The starting design is an 81-residue minibinder that rests two helices on the target's strands and runs its tail along one of them. The target is FabZ, a 3-hydroxyacyl-[acyl-carrier-protein] dehydratase.

Target sequence: MELNPQRFELQLLDAVVLLDDERGVFAGYHDLSPDAWWARGHIPGRPLFPGVLMIESAAQLAGFAYQRRFKSGRFLGFAGVDSVKFRDTIVPPARFVVVGKALEHKTRRTITQAQGFVGTTMVFEAVITGMPV

Starting binder: MTEEEIQDVLKDMYIFYKVFKRQPGVTLEDPKTIQAIRRIMDMYGVEEDDQNIIIDLLIKLDEELGDKVTELDKELFEIKV

The two are predicted to dock like this:
Amino acid sequence: MELNPQRFELQLLDAVVLLDDERGVFAGYHDLSPDAWWARGHIPGRPLFPGVLMIESAAQLAGFAYQRRFKSGRFLGFAGVDSVKFRDTIVPPARFVVVGKALEHKTRRTITQAQGFVGTTMVFEAVITGMPV
Amino acid sequence: MTEEEIQDVLKDMYIFYKVFKRQPGVTLEDPKTIQAIRRIMDMYGVEEDDQNIIIDLLIKLDEELGDKVTELDKELFEIKV
């Protein structure tokens, strides 16, 4: 059963590697290729994983956790983002690891604290709000 | 934290370490690795004193397991998306 609807070029979550419902923590990764669709345009001659796609990847992880937890069948819409910090750039190839902690995890709304890593370097953090649509 | 809570968090930190270690050169002797694990424990709400205990246990666990395939490695959960 497909838990996330994003496909093709917009799929920014390859696998989920941790789902701890009791602690509300989940983690997954997306492997970044120098041949990815965004690499040509951002930035030509100097590919860098776009910061807005780090946010999208984290949102896809939160959506996966939501669908797994509630099995609602509803798309978890992206309702907001707060406290975003981009701490370093990511040059492909790289594995972008996202860790999420549910601050609120309910059928009507999720609030997820997200951290993104390449290796042991935190490159990204944000607080992401999702609501079903 | 109770001993059970410490063991639960230790298990999760070992999983994160193994995920980080898939990249070459990642070891628990590297302060950057320890810092990353502490940042994740901050997300868990683990106080610094308990973080220190868990780090020590993690280092001992890693030394004991070395390259062995463990129950934790078998429990590494991957759902392809």

All structures and outcomes here are predicted, not measured. Each step changes binder residues in the baseline, the best design so far.

## Step 1

Problem: Would leucine in place of Phe20, tyrosine in place of Glu75 and leucine in place of Val81 be a gain or a loss for binding?

Solution: A large predicted gain, carried forward. Unlike glutamate, Tyr75 engages the target, touching its Asp20 and pairing backbones with its Leu19. Leu20 still meets target Phe117, and Leu81 target Leu13 and Phe64. No single change can take the credit.

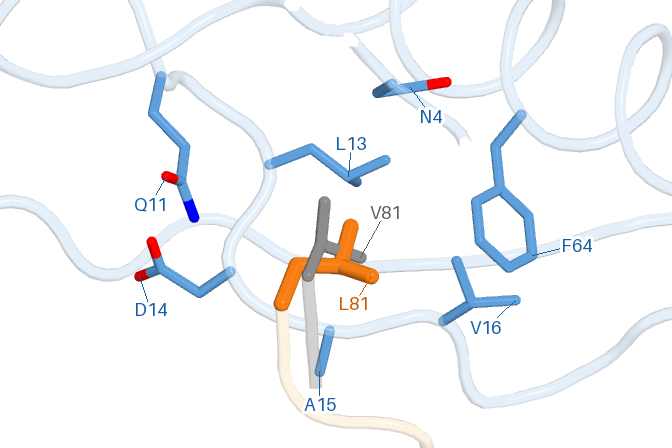
Leucine (orange) in place of Val81 (gray), near target Leu13, Asp14 and Phe64 (blue). Only one of the repeated predictions is pictured each time, with dashes for its possible hydrogen bonds; a bond that most other predictions lack is treated as absent in the text.

## Step 2

Problem: How does the binder fare with glutamate in place of Asp12, isoleucine in place of Gln23 and alanine in place of Phe77?

Solution: Far worse, with no reliable pose predicted. The original residues held target Arg23, Gly119 and Leu18, respectively; disturbing all three sites may be too much.

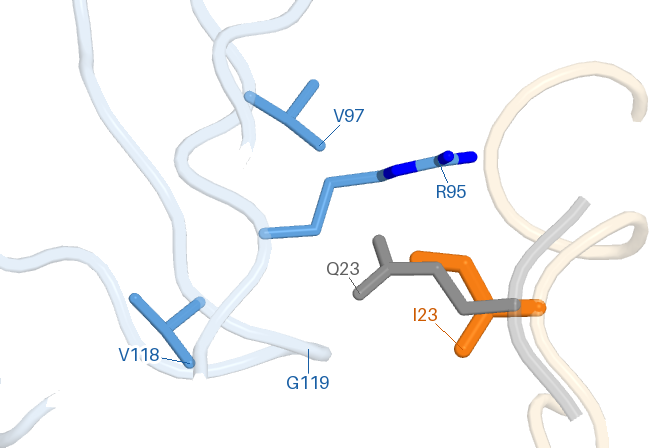
Isoleucine in place of Gln23, overlaid on the baseline pose near target Gly119.

## Step 3

Problem: Can a variant with arginine in place of Asp12 out-bind the baseline?

Solution: No, it is predicted to fall short. Arg12 forms a salt bridge with target Asp20 but probably repels target Arg23, aspartate's former partner.

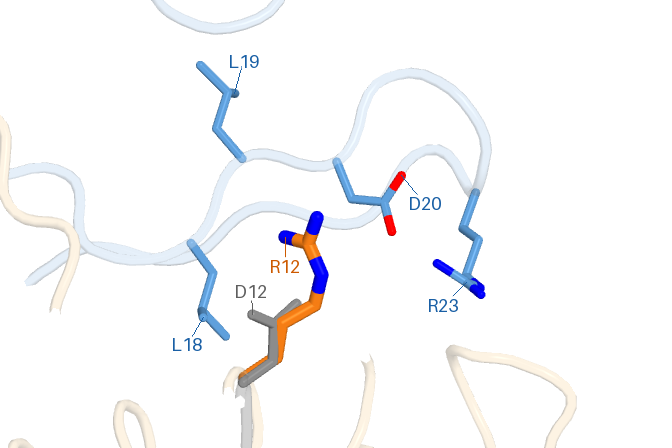
Arginine in place of Asp12, near target Asp20 and Arg23.

## Step 4

Problem: Are serine in place of Glu78 and valine in place of Leu81 harmful or helpful?

Solution: Roughly neutral in the prediction, so the baseline stays. Ser78 releases target Tyr29, and Val81 leaves target Phe64. The pose shifts, and new contacts from the binder's first helix may compensate.

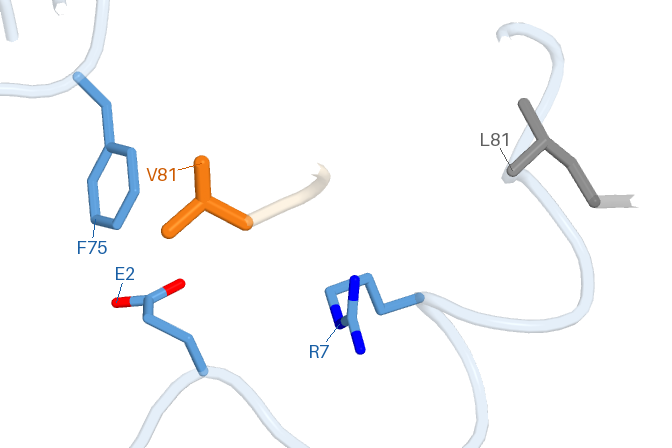
Valine in place of Leu81, near target Glu2 and Arg7.

## Step 5

Problem: Would you expect arginine in place of Asp12, tyrosine in place of Phe77 and serine in place of Lys80 to destabilise the complex?

Solution: Yes, it is predicted to be greatly destabilised. Arg12 again faces target Arg23, the pose moves, and positions 77 and 80 lose hydrogen bonds to target Val17 and Tyr29.

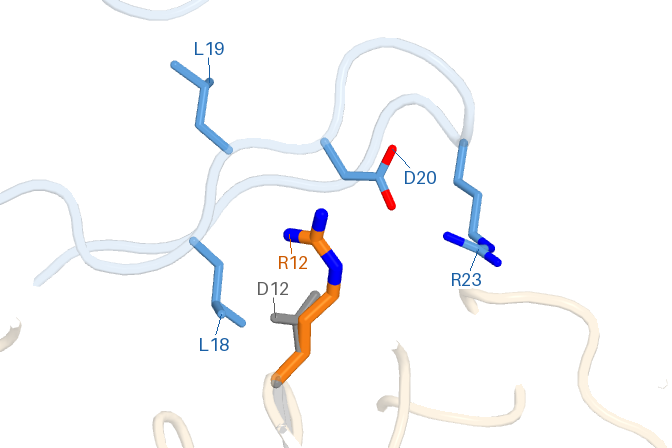
Arginine in place of Asp12, beside target Leu18, Asp20 and Arg23.

## Step 6

Problem: Does the binder bind better with tryptophan in place of Phe77 and alanine in place of Leu81?

Solution: No, predicted binding is worse. Trp77 pairs backbones with target Val16 instead of Val17, while Ala81 loses target Leu13 and Phe64. The tail appears to slip out of register.

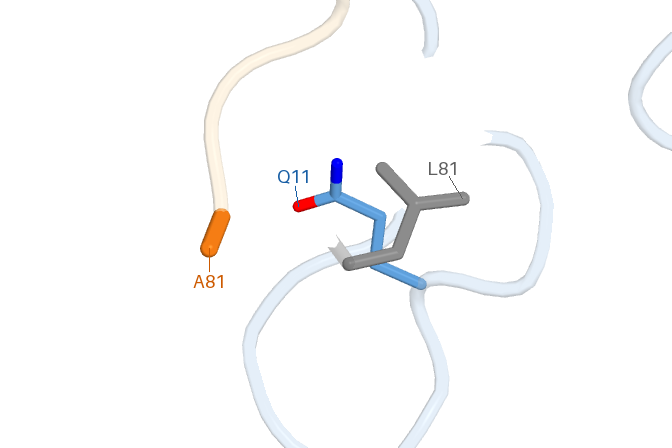
Alanine in place of Leu81, near target Gln11.

## Step 7

Problem: Would leucine in place of Asp12, alanine in place of Phe16 and methionine in place of Ile79 be a gain or a loss?

Solution: A large predicted loss, leaving the binder's placement uncertain. Phe16 covered target Leu18, Val25 and Val99; stripping that hydrophobic cover may contribute.

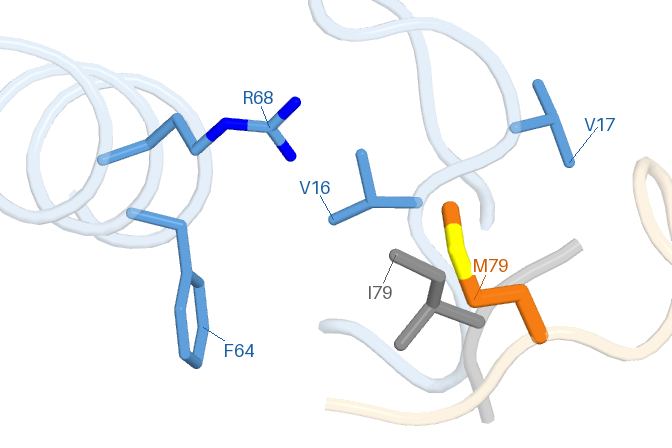
Methionine in place of Ile79, with target Val16 and Phe64.

## Step 8

Problem: How does the binder fare with glutamate in place of both Arg39 and Tyr75?

Solution: It is predicted to fare far worse. Glu39 keeps contact with target Gln115 and Met122, but Glu75 lets go of target Leu19 and Asp20, making position 75 the likelier cause.

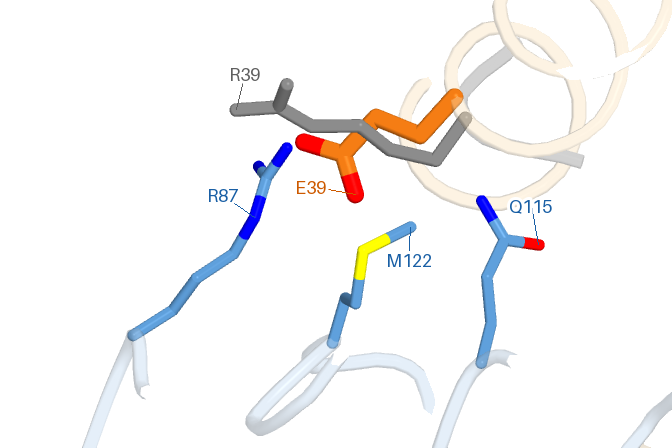
Glutamate in place of Arg39, near target Arg87, Gln115 and Met122.

## Step 9

Problem: Can a variant with phenylalanine in place of Arg39 and glutamate in place of Tyr44 out-bind the baseline?

Solution: No, it is predicted to fall far short. Arg39 lay against target Met122 and Tyr44 against target Lys101, but without a dependable new pose the cause is unclear.

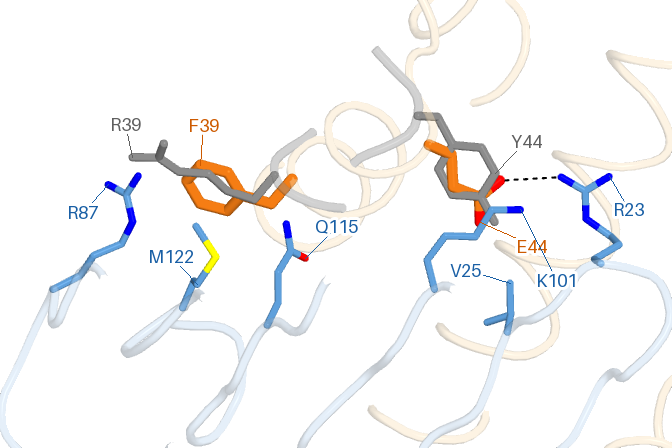
Phenylalanine in place of Arg39 and glutamate in place of Tyr44, with target Met122 and Lys101.

## Step 10

Problem: Are isoleucine in place of Asp12 and asparagine in place of Arg39 harmful or helpful?

Solution: Helpful, as modelled, and both are kept. Ile12 trades a salt bridge for packing against target Val25 and Lys101. Neutral Asn39 retains target Met122 without putting positive charge beside target Arg87. Either could explain the gain.

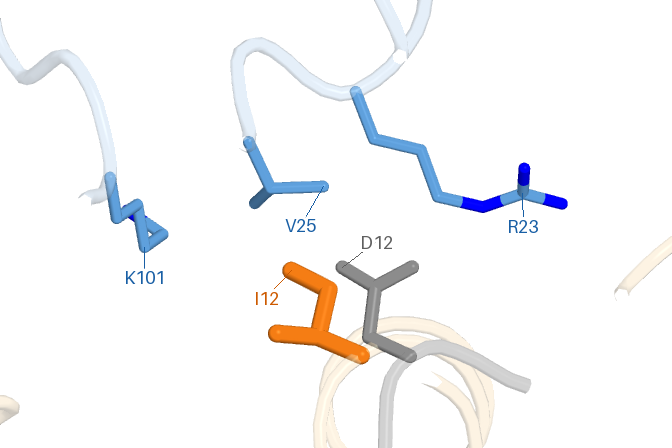
Isoleucine in place of Asp12, near target Val25 and Lys101.

## Step 11

Problem: Would you expect phenylalanine in place of Leu20 to destabilise the complex?

Solution: Yes, a large destabilisation is predicted. The ring keeps target Phe117 and adds target Thr120, but binder Ile40 loses Phe117 and binder Ile12 loses target Val25. Its bulk may unsettle packing in this particular baseline.

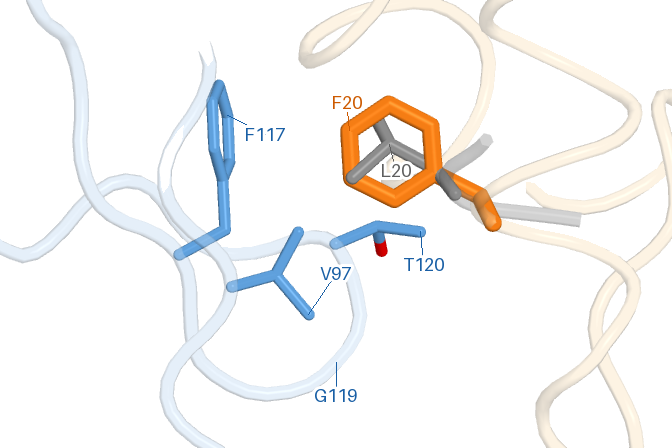
Phenylalanine in place of Leu20, near target Phe117 and Thr120.

## Step 12

Problem: Does the binder bind better with leucine in place of Ile15?

Solution: Yes, predicted binding improves, and Leu15 joins the baseline. It keeps target Leu18 but no longer touches target Arg23. The contacts do not explain the gain.

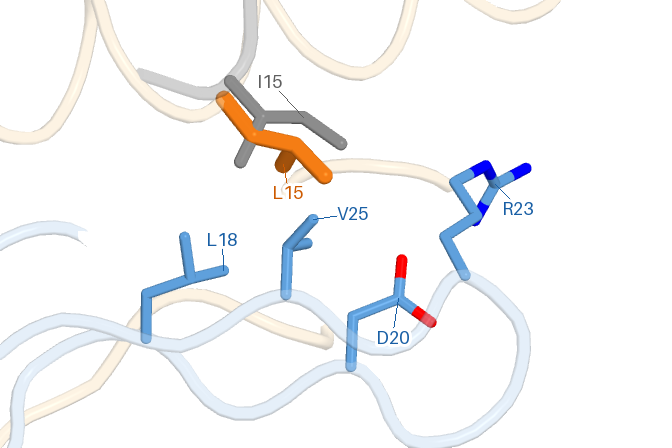
Leucine in place of Ile15, near target Leu18 and Arg23.

## Step 13

Problem: Would glutamine in place of Lys11 and phenylalanine in place of Leu20 be a gain or a loss?

Solution: A predicted gain, and both carry forward. Binder Gln11 hydrogen-bonds to target Arg23, which lysine presumably repelled. Phe20 still meets target Phe117. Since it hurt in step 11, either glutamine outweighs its cost or the altered helix now accommodates it.

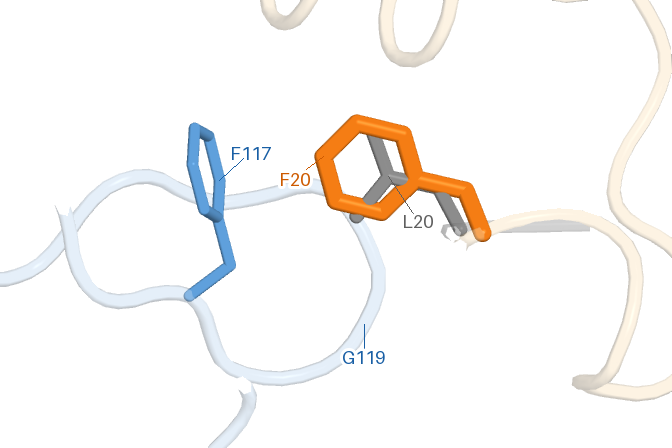
Phenylalanine in place of Leu20, near target Phe117 and Gly119.

## Step 14

Problem: How does the binder fare with isoleucine in place of Phe16 and aspartate in place of Leu72?

Solution: It is predicted to fare worse. Asp72 gains a salt bridge to target Arg23, but Ile16 no longer reaches target Leu18. Lost packing may outweigh the new charge pair.

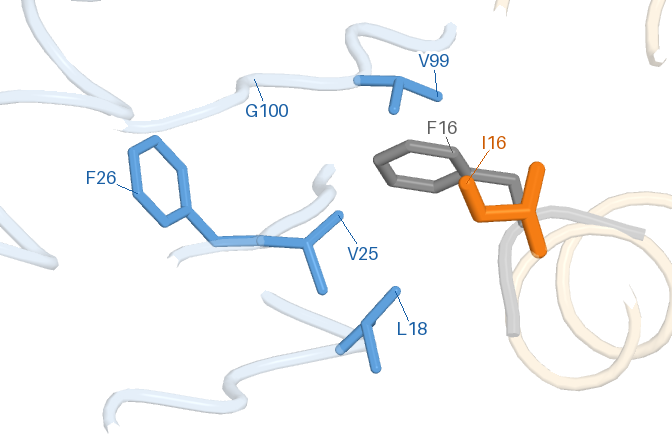
Isoleucine in place of Phe16, near target Leu18, Val25 and Val99.

## Step 15

Problem: Can a variant with aspartate in place of Gln11 and valine in place of Phe16 out-bind the baseline?

Solution: No, the prediction is a tie, and the baseline stands. Val16 loses target Leu18 and Val25, perhaps offset by Asp11's salt bridge to target Arg23.

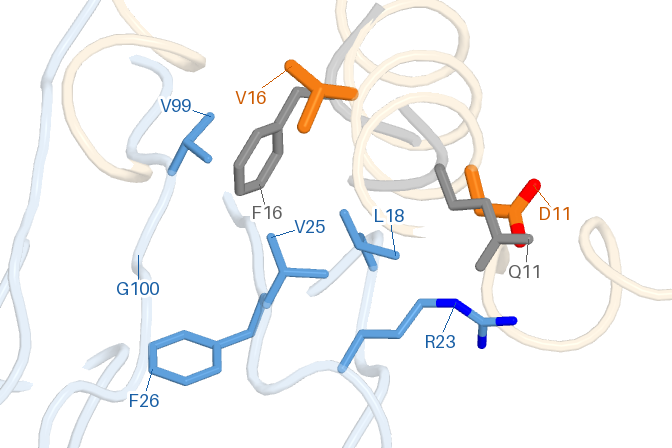
Valine in place of Phe16 and aspartate in place of Gln11, near target Val99 and Arg23.

## Step 16

Problem: Are serine in place of Ala36 and methionine in place of Asn39 harmful or helpful?

Solution: Harmful, as modelled. Met39 adds contact with target Arg87. Ser36 hydrogen-bonds to the backbone of target Thr120 but abandons target Phe117, suggesting that this spot prefers nonpolar packing.

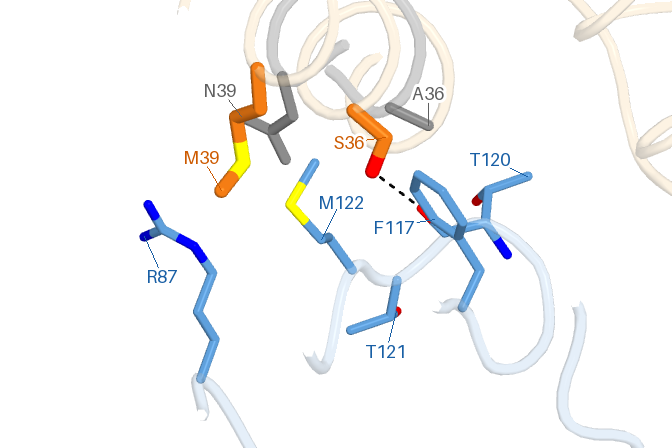
Methionine in place of Asn39 and serine in place of Ala36, near target Arg87, Thr120 and Met122.

## Step 17

Problem: Would you expect methionine in place of Phe20 and tyrosine in place of Met43 to destabilise the complex?

Solution: Yes, predicted stability drops sharply. Met20 loses target Phe117. Tyr43 adds hydrogen bonds to the target backbone, yet binder Asn39 and Ile40 lose target Gln115, possibly displaced by the larger ring.

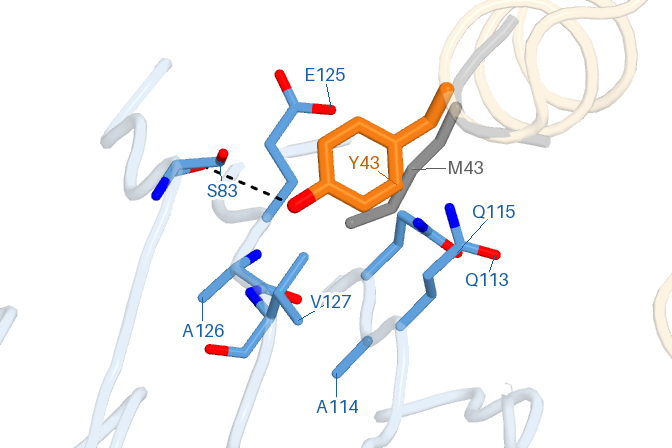
Tyrosine in place of Met43, near target Ser83, Ala126 and Val127.

## Step 18

Problem: Does the binder bind better with lysine in place of Gln11 and phenylalanine in place of Tyr75?

Solution: No, predicted binding is worse. Lys11 returns positive charge beside target Arg23, and Phe75 lacks the hydroxyl that bonded to target Glu22. Both may matter.

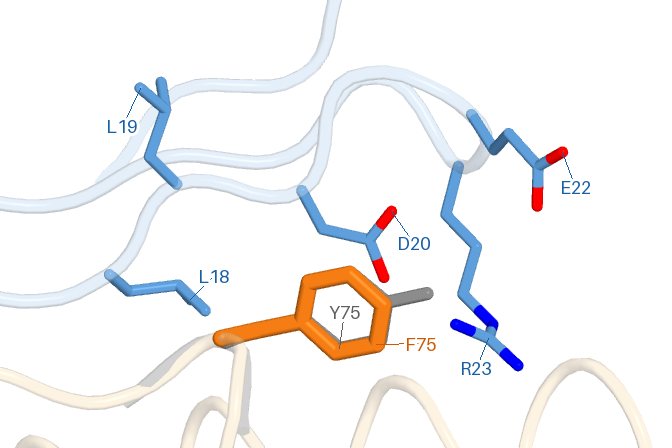
Phenylalanine in place of Tyr75, near target Leu19, Asp20 and Glu22.

## The design and its interface

The best design comes from step 13 and is predicted to bind far better than the start.

Its sequence: MTEEEIQDVLQIMYLFYKVFKRQPGVTLEDPKTIQAIRNIMDMYGVEEDDQNIIIDLLIKLDEELGDKVTELDKYLFEIKL

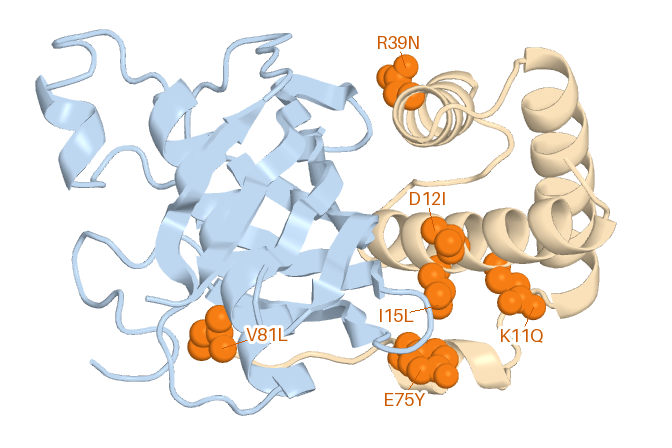
The final complex, with the target pale blue, the binder pale orange and side chains that differ from the start as orange spheres.

On the binder's first helix, the predictions favor hydrophobic Ile12, Leu15 and Phe16 over the target patch of Leu18, Val25 and Val99, with a hydrogen-bonding partner for target Arg23 at position 11. Binder Phe20, Ala36 and Ile40 surround target Phe117, though the value of Phe20 depends on context. On the second helix, the favored designs carry neutral Asn39 and flexible Met43.

They also keep the tail's backbone paired with the target strand, with aromatic Tyr75 and Phe77 beside target Leu19 and hydrophobic Ile79 and Leu81 against target Phe64. The predictions argue against positive charge near target Arg23 and, less directly because changes came together, against acidic residues at binder positions 44 and 75 or extra bulk at 43 and 77.